Side-chain chemistry at a nanobody interface with SpoOM

The site considered here on the Bacillales sporulation protein SpoOM poses a mixed chemical problem. Its strands and loops set basic residues (R110, K126, R128) among nonpolar and aromatic ones (A56, Y67, V107, V130), so a binder must accommodate charge and hydrophobic surface together. Nothing below is measured in a laboratory: structures and outcomes alike are computed.

Target: MFKKILASLGVGAAKIDLVLDSDVVTMGEEVTGKVYVEGGEVEQLIEELEVHFNLASSFKKDDEIKYVNETIATIPVMQEEFVVRPGEKREFDFYFKCPELLPVSSVNTRYYFQSNLEIISGIDAKDRDVVDVKPSGLLKNFLGGFAKLGFVHYGEGYTGQRNGGVQIIQFHATDWMRGKFDEIVFQYKPKQAVNSVRGFFELDKKTKGLIGMLADELDLDEKKGAFEFRAEELSSEEAAAETIRNFIIKNSSGLITG

Starting nanobody: QVQLQESGGGLVQAGGSLTLSCAVSGLSDILPLKGWFRQAPGKEREFVAAIDLEEDKTYYTDSVKGRFTISRDNAKNTVFLQMNSLKPEDTAVYYCAADFDNDEDYYSEENFYVYWGQGTQVTVSS

Predicted structure:
Amino acid sequence: MFKKILASLGVGAAKIDLVLDSDVVTMGEEVTGKVYVEGGEVEQLIEELEVHFNLASSFKKDDEIKYVNETIATIPVMQEEFVVRPGEKREFDFYFKCPELLPVSSVNTRYYFQSNLEIISGIDAKDRDVVDVKPSGLLKNFLGGFAKLGFVHYGEGYTGQRNGGVQIIQFHATDWMRGKFDEIVFQYKPKQAVNSVRGFFELDKKTKGLIGMLADELDLDEKKGAFEFRAEELSSEEAAAETIRNFIIKNSSGLITG
Amino acid sequence: QVQLQESGGGLVQAGGSLTLSCAVSGLSDILPLKGWFRQAPGKEREFVAAIDLEEDKTYYTDSVKGRFTISRDNAKNTVFLQMNSLKPEDTAVYYCAADFDNDEDYYSEENFYVYWGQGTQVTVSS
Repeated sequence: MFKKILASLGVGAAKIDLVLDSDVVTMGEEVTGKVYVEGGEVEQLIEELEVHFNLASSFKKDDEIKYVNETIATIPVMQEEFVVRPGEKREFDFYFKCPELLPVSSVNTRYYFQSNLEIISGIDAKDRDVVDVKPSGLLKNFLGGFAKLGFVHYGEGYTGQRNGGVQIIQFHATDWMRGKFDEIVFQYKPKQAVNSVRGFFELDKKTKGLIGMLADELDLDEKKGAFEFRAEELSSEEAAAETIRNFIIKNSSGLITG
Repeated sequence: QVQLQESGGGLVQAGGSLTLSCAVSGLSDILPLKGWFRQAPGKEREFVAAIDLEEDKTYYTDSVKGRFTISRDNAKNTVFLQMNSLKPEDTAVYYCAADFDNDEDYYSEENFYVYWGQGTQVTVSS
């Protein structure tokens, strides 16, 4: 009786563990692994087992940090009740196809799986696994173009769907254009990056990390500092680098005279 | 990489006070849940206190309510545990932990926390 009461409160209860075949996930590709359930000190009845694919990020609004935590996908693993006995070990296959057009994860944005073991008449058991999510397609070429020019992500964040679904990246020049301006900021909506990457940019913005950039201050309806790179201009990372180079030269006239 | 670094542990007489600090680096701006856990010799690690930085809510295990206070310094991304009226039963290694927090009521569950510090020893003498 005492151990059963403790288990209903999570003490000596069943545990769940997701083990992925790789901790690197590429957008649009399959993710595989296994979910392990291990019984605790008493027998427990499990209602269901599912895994959530989540995104965490943050941005600054009105001088306050706004935290973003969104469930991108829910993956059912076992939807029928089963009993787990003390010390018993169970395995379940895990399969998930990672969506495309997700925010890049570099400085702030992180992706993780949360495994949920729903325990009848008790507190659910949970597990979390942080993963490295790599871009694909048009966004891969766009981001790779900046990298080929020697730009690094000094700051990065995502505003969440409730705040327009905006990716914000603060680049720092380490090679080409080093010393020509303090910072370069690009903002775009990943979900709209089907045939082009478009949004807003700002040169010489003096920002300490991404949190200093507010989505509301961008006013996505204004055309101040707009850009659009079409799929043909982003056909490879090399093509993207040339497109970005020409764009920055055009939009930084003071640097051309230097 | 996220790194948690505790400080402020030590030896104190019963009835005394200590302040523990936890500095979070790396992914610091995305981890709104911070917690303190402790493990006494021969015992399981147990929940002490937590703070949800997004909703500005604090939580305490019953044995420390009224004696311990968790707080934050957003400028330094640091969380504190002020421990007053210390008892010999408070002797333990104290661990800082952090997590993404996602609307769950599992702040006292150690498996909910993805990031952990190395711990700092607190010893309360009679």

Numbering is sequential along each chain, not by an antibody scheme. Every swap is in the binder, and each mutant is built on and compared with the current lead, initially the starting nanobody.

1. The N102D, N111S, F112Y variant is predicted to lose affinity. In CDR3, neither asparagine has a steady contact beforehand, while F112 rests against target R128. The mutant cannot be placed reliably, so the loss has no structural explanation, and the swaps are dropped.

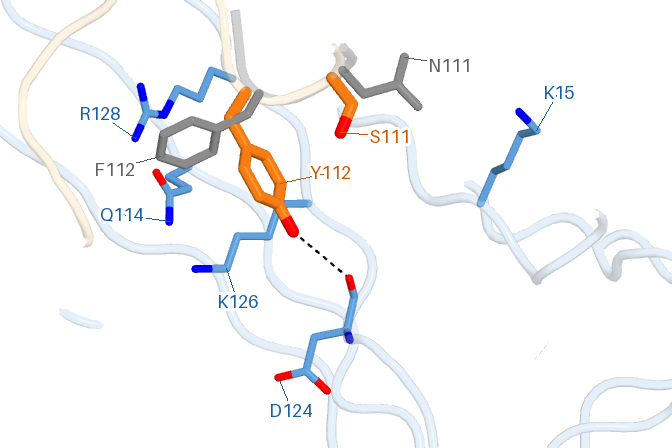
F112Y and N111S near target K126 and R128, with old side chains gray, new ones orange and target residues blue. These views use one predicted model apiece and draw its polar contacts as dashes; the text follows the consensus of the predictions, so the two can differ.

2. With N111D alone, the modelled hold on the target is far looser. The swap turns a neutral amide with no steady contact into a carboxylate, and no dependable pose results. The contacts do not say why, and N111 stays.

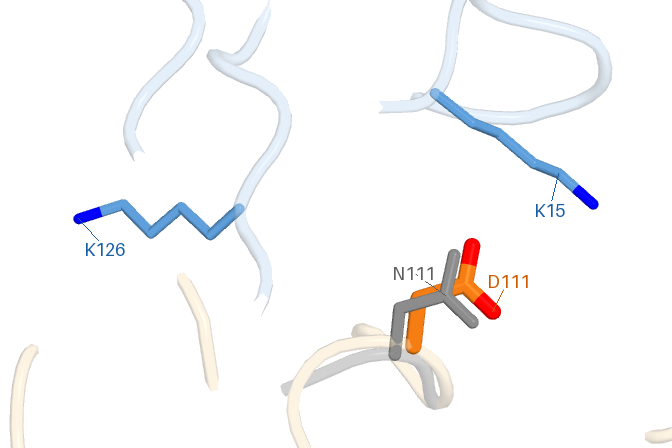
N111D laid onto the earlier design's pose, with target K15 and K126.

3. Pairing I30L with F112Y greatly weakens predicted affinity, and again the pose is uncertain. In the current lead, I30 of CDR1 lies against target S57, N108 and R110. Leucine has the same volume but branches farther from the backbone, so shape may matter here, although F112Y could also contribute. Neither is adopted.

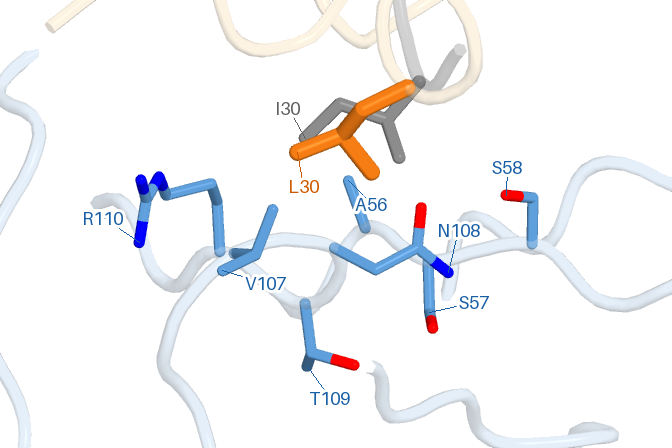
I30L beside target S57, N108 and R110.

4. With D29F, E55R and F112Y, predicted binding goes up. D29 in CDR1 only grazes the target, whereas F29 makes a backbone hydrogen bond with target S58 and packs against I211 and L214. Replacing a carboxylate with a ring beside nonpolar residues plausibly helps, but no swap is isolated. Position 55 in CDR2 has no steady contact before or after, and the ring at binder position 112 moves from target R128 to K126. This mutant becomes the current lead.

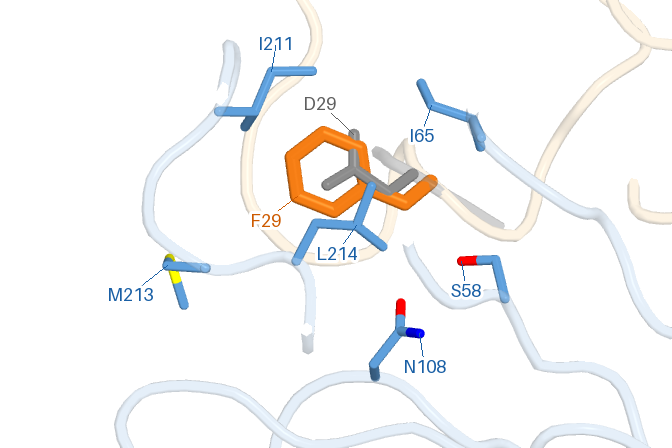
D29F with target S58, N108, I211 and L214.

5. The D103N, Y106R, Y112F variant is expected to lose much of its affinity. In CDR3, N103 gives up the salt bridge from D103 to target K126. Y106 packs against target I123 and K126 and hydrogen-bonds to the D124 backbone, but R106 merely brushes Q114 and K126. F112 returns to target R128, and the pose shifts. Removing an acid and adding a base beside a lysine probably costs binding, and the mutant is set aside.

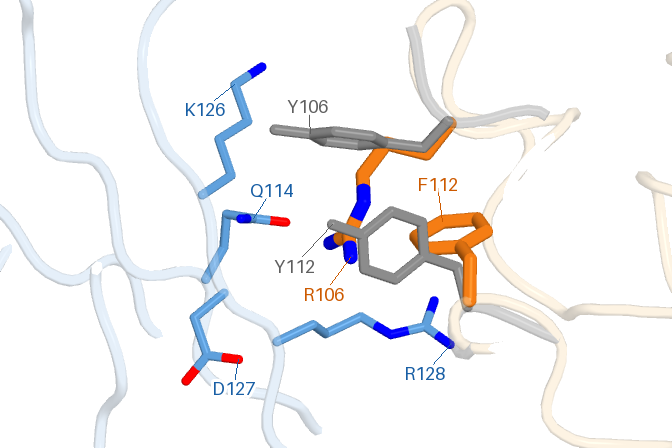
Y112F and Y106R near target K126 and R128, with the old binder laid onto the new pose.

6. The single swap L31F tightens the predicted hold. L31 in CDR1 has no steady contact, and F31 only skims target Y67. The benefit may be indirect, through the loop's shape: binder L27 trades target N108 for Y154, while F29 gains a backbone hydrogen bond with N108 and packing against L210. L31F joins the current lead.

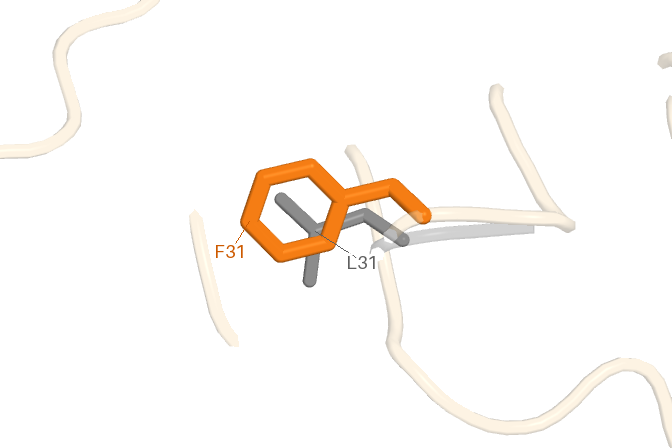
L31F, with no target residue close enough to be drawn.

7. Together, L27V and E54W sharply weaken computed affinity. Beforehand, L27 in CDR1 touches target V107 and Y154, and E54 in CDR2 lies against Y67. Valine may be too short or tryptophan too bulky, but the mutant has no reliable pose in which to check either idea. Both are discarded.

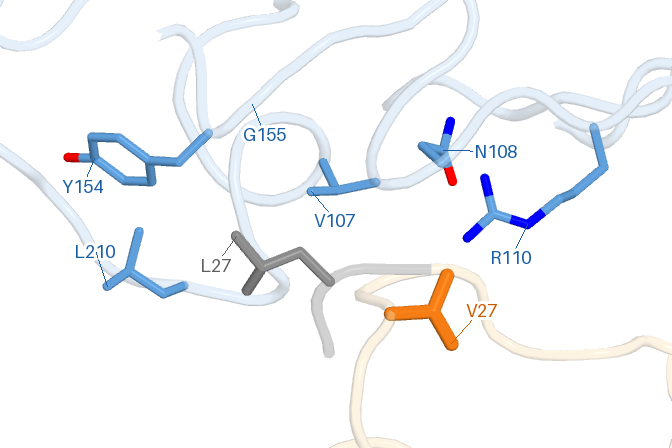
L27V near target V107 and Y154.

8. With I30L, L53Y and F100L, predicted binding falls steeply. L30 leaves target A56, S57, N108 and R110 for I65 and M213, while binder L27 loses its contacts and F29 its bond to S58. In CDR2, Y53 packs on target Y67, which L53 only grazes. In CDR3, L100 retains target A56, R110 and Y112 but loses V130. The rearranged CDR1 is a plausible cause, and the current lead stands.

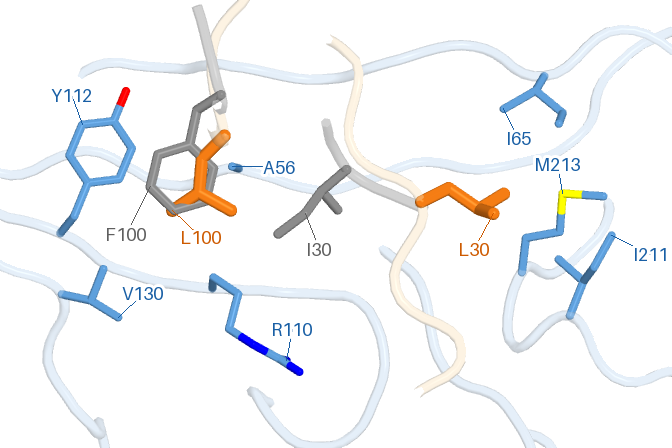
F100L and I30L with target A56, I65, R110, Y112 and M213.

9. The F29L, F100V, D101R variant is predicted to lose affinity heavily. L29 keeps both backbone hydrogen bonds but loses target L210 and I211, and V100 no longer reaches R110 or V130. D101 in CDR3 forms a salt bridge with target R128, whereas R101 puts a like charge beside it, despite a new hydrogen bond to target Y112. Repulsion and reduced packing may both contribute, and nothing is carried forward.

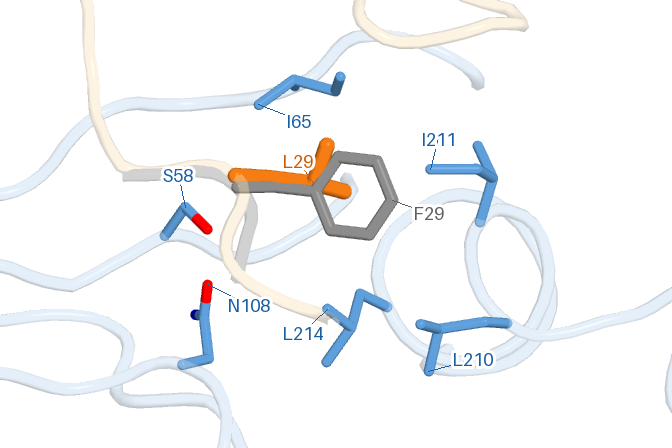
F29L with target L210, I211 and L214.

10. With F100L alone, the modelled hold is neither clearly tighter nor looser. Leucine loses target R110 and V130 but keeps A56 and Y112, and makes a backbone hydrogen bond with N69. A ring therefore seems dispensable, and the loss in mutant 8 more likely involves its other swaps. The current lead retains F100.

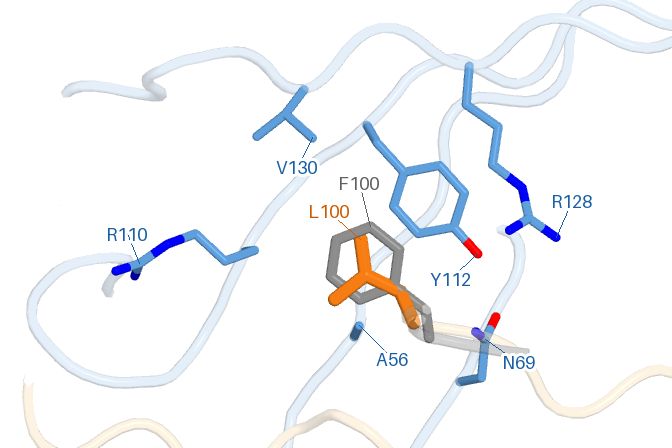
F100L among target A56, N69, R110, Y112 and V130.

11. Combining Y112I with Y115E in CDR3 improves predicted affinity. I112 exchanges a backbone hydrogen bond with target R128 for packing against both K126 and R128, presumably along their aliphatic stems. Y115 makes only glancing contact with target R110 and V130, whereas E115 forms a salt bridge with R110. Binder S28 also gains a hydrogen bond to the target V107 backbone. Either swap could account for the gain, and both enter the current lead.

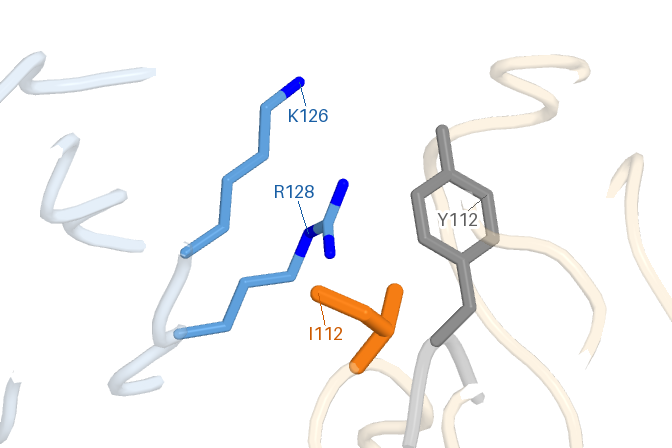
Y112I beside target K126 and R128.

12. With I30E and Y106D, expected binding drops sharply and no trustworthy pose remains. Both swaps put carboxylates in place of packing side chains: I30 against target S57, N108 and R110, and Y106 against I123, D124 and K126. Nearby basic residues apparently do not make an acid suitable everywhere, and the pair is rejected.

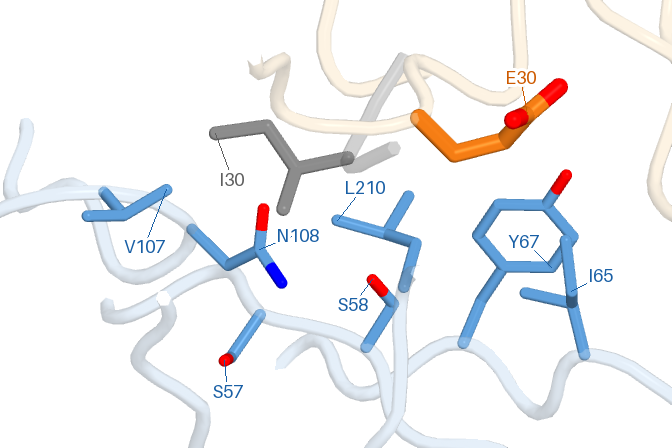
I30E near target S57, S58 and N108.

13. The L27F, S28Y variant is predicted to lose affinity. F27 keeps target Y154 and adds L210, M213 and a backbone hydrogen bond with N108. Y28 packs against target V107 but forfeits the serine's hydrogen bond to that backbone. The lost bond may outweigh the extra packing, and the current lead is unchanged.

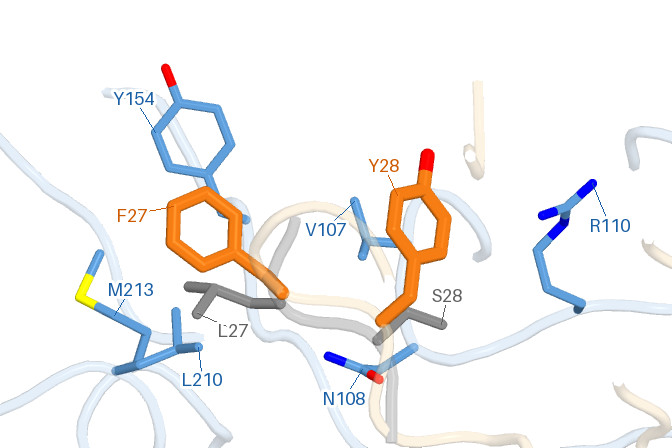
L27F and S28Y with target V107, Y154, L210 and M213.

14. With S28E, I30V and Y106H, the computed hold is looser. E28 trades the hydrogen bond to target V107 for packing there and a salt bridge with R110, a residue that the shorter V30 no longer touches. H106 keeps the bond to the target D124 backbone and the K126 contact, but loses packing on I123 and D124. The new ion pair seemingly cannot offset these losses, and the swaps are not kept.

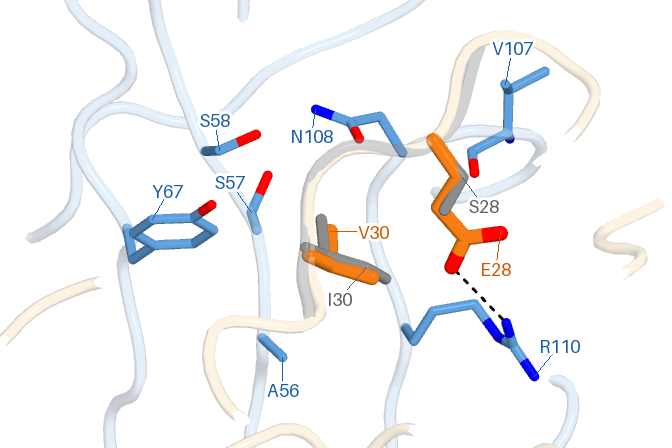
I30V and S28E with target S57, V107, N108 and R110.

The best design overall is mutant 11, which differs from the start by D29F, L31F, E55R, F112I and Y115E. It has a confidently modelled interface and is predicted to bind far better than the starting nanobody.

Final sequence: QVQLQESGGGLVQAGGSLTLSCAVSGLSFIFPLKGWFRQAPGKEREFVAAIDLERDKTYYTDSVKGRFTISRDNAKNTVFLQMNSLKPEDTAVYYCAADFDNDEDYYSEENIYVEWGQGTQVTVSS

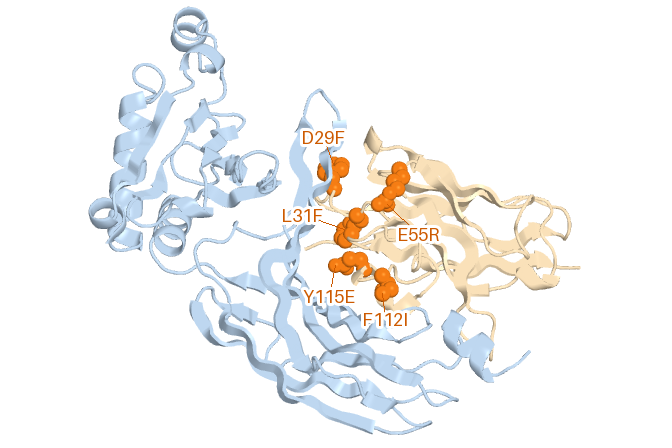
The final complex, with the target pale blue, the binder pale orange and side chains that differ from the start as orange spheres.

The predictions favor a binder that meets the target's basic residues with well-placed acids in CDR3: D99 and D101 at R128, D103 at K126, and E115 at R110. Around these, they favor phenylalanine or leucine at binder position 100, against target A56 and Y112, tyrosine at 106 for the target's I123–D124 loop, and isoleucine at 112 across K126 and R128. In CDR1, the preferred pattern is L27 on target Y154, a small hydrogen-bonding S28, F29 and I30 near target S57, S58 and N108, and a supporting F31. They disfavor aspartate at binder position 111, arginine facing target K126 or R128, and replacement of binder S28, I30 or Y106. Apart from F31, leucine at 100 and aspartate at 111, these preferences rest on combined swaps or modelled contacts and are correspondingly less certain.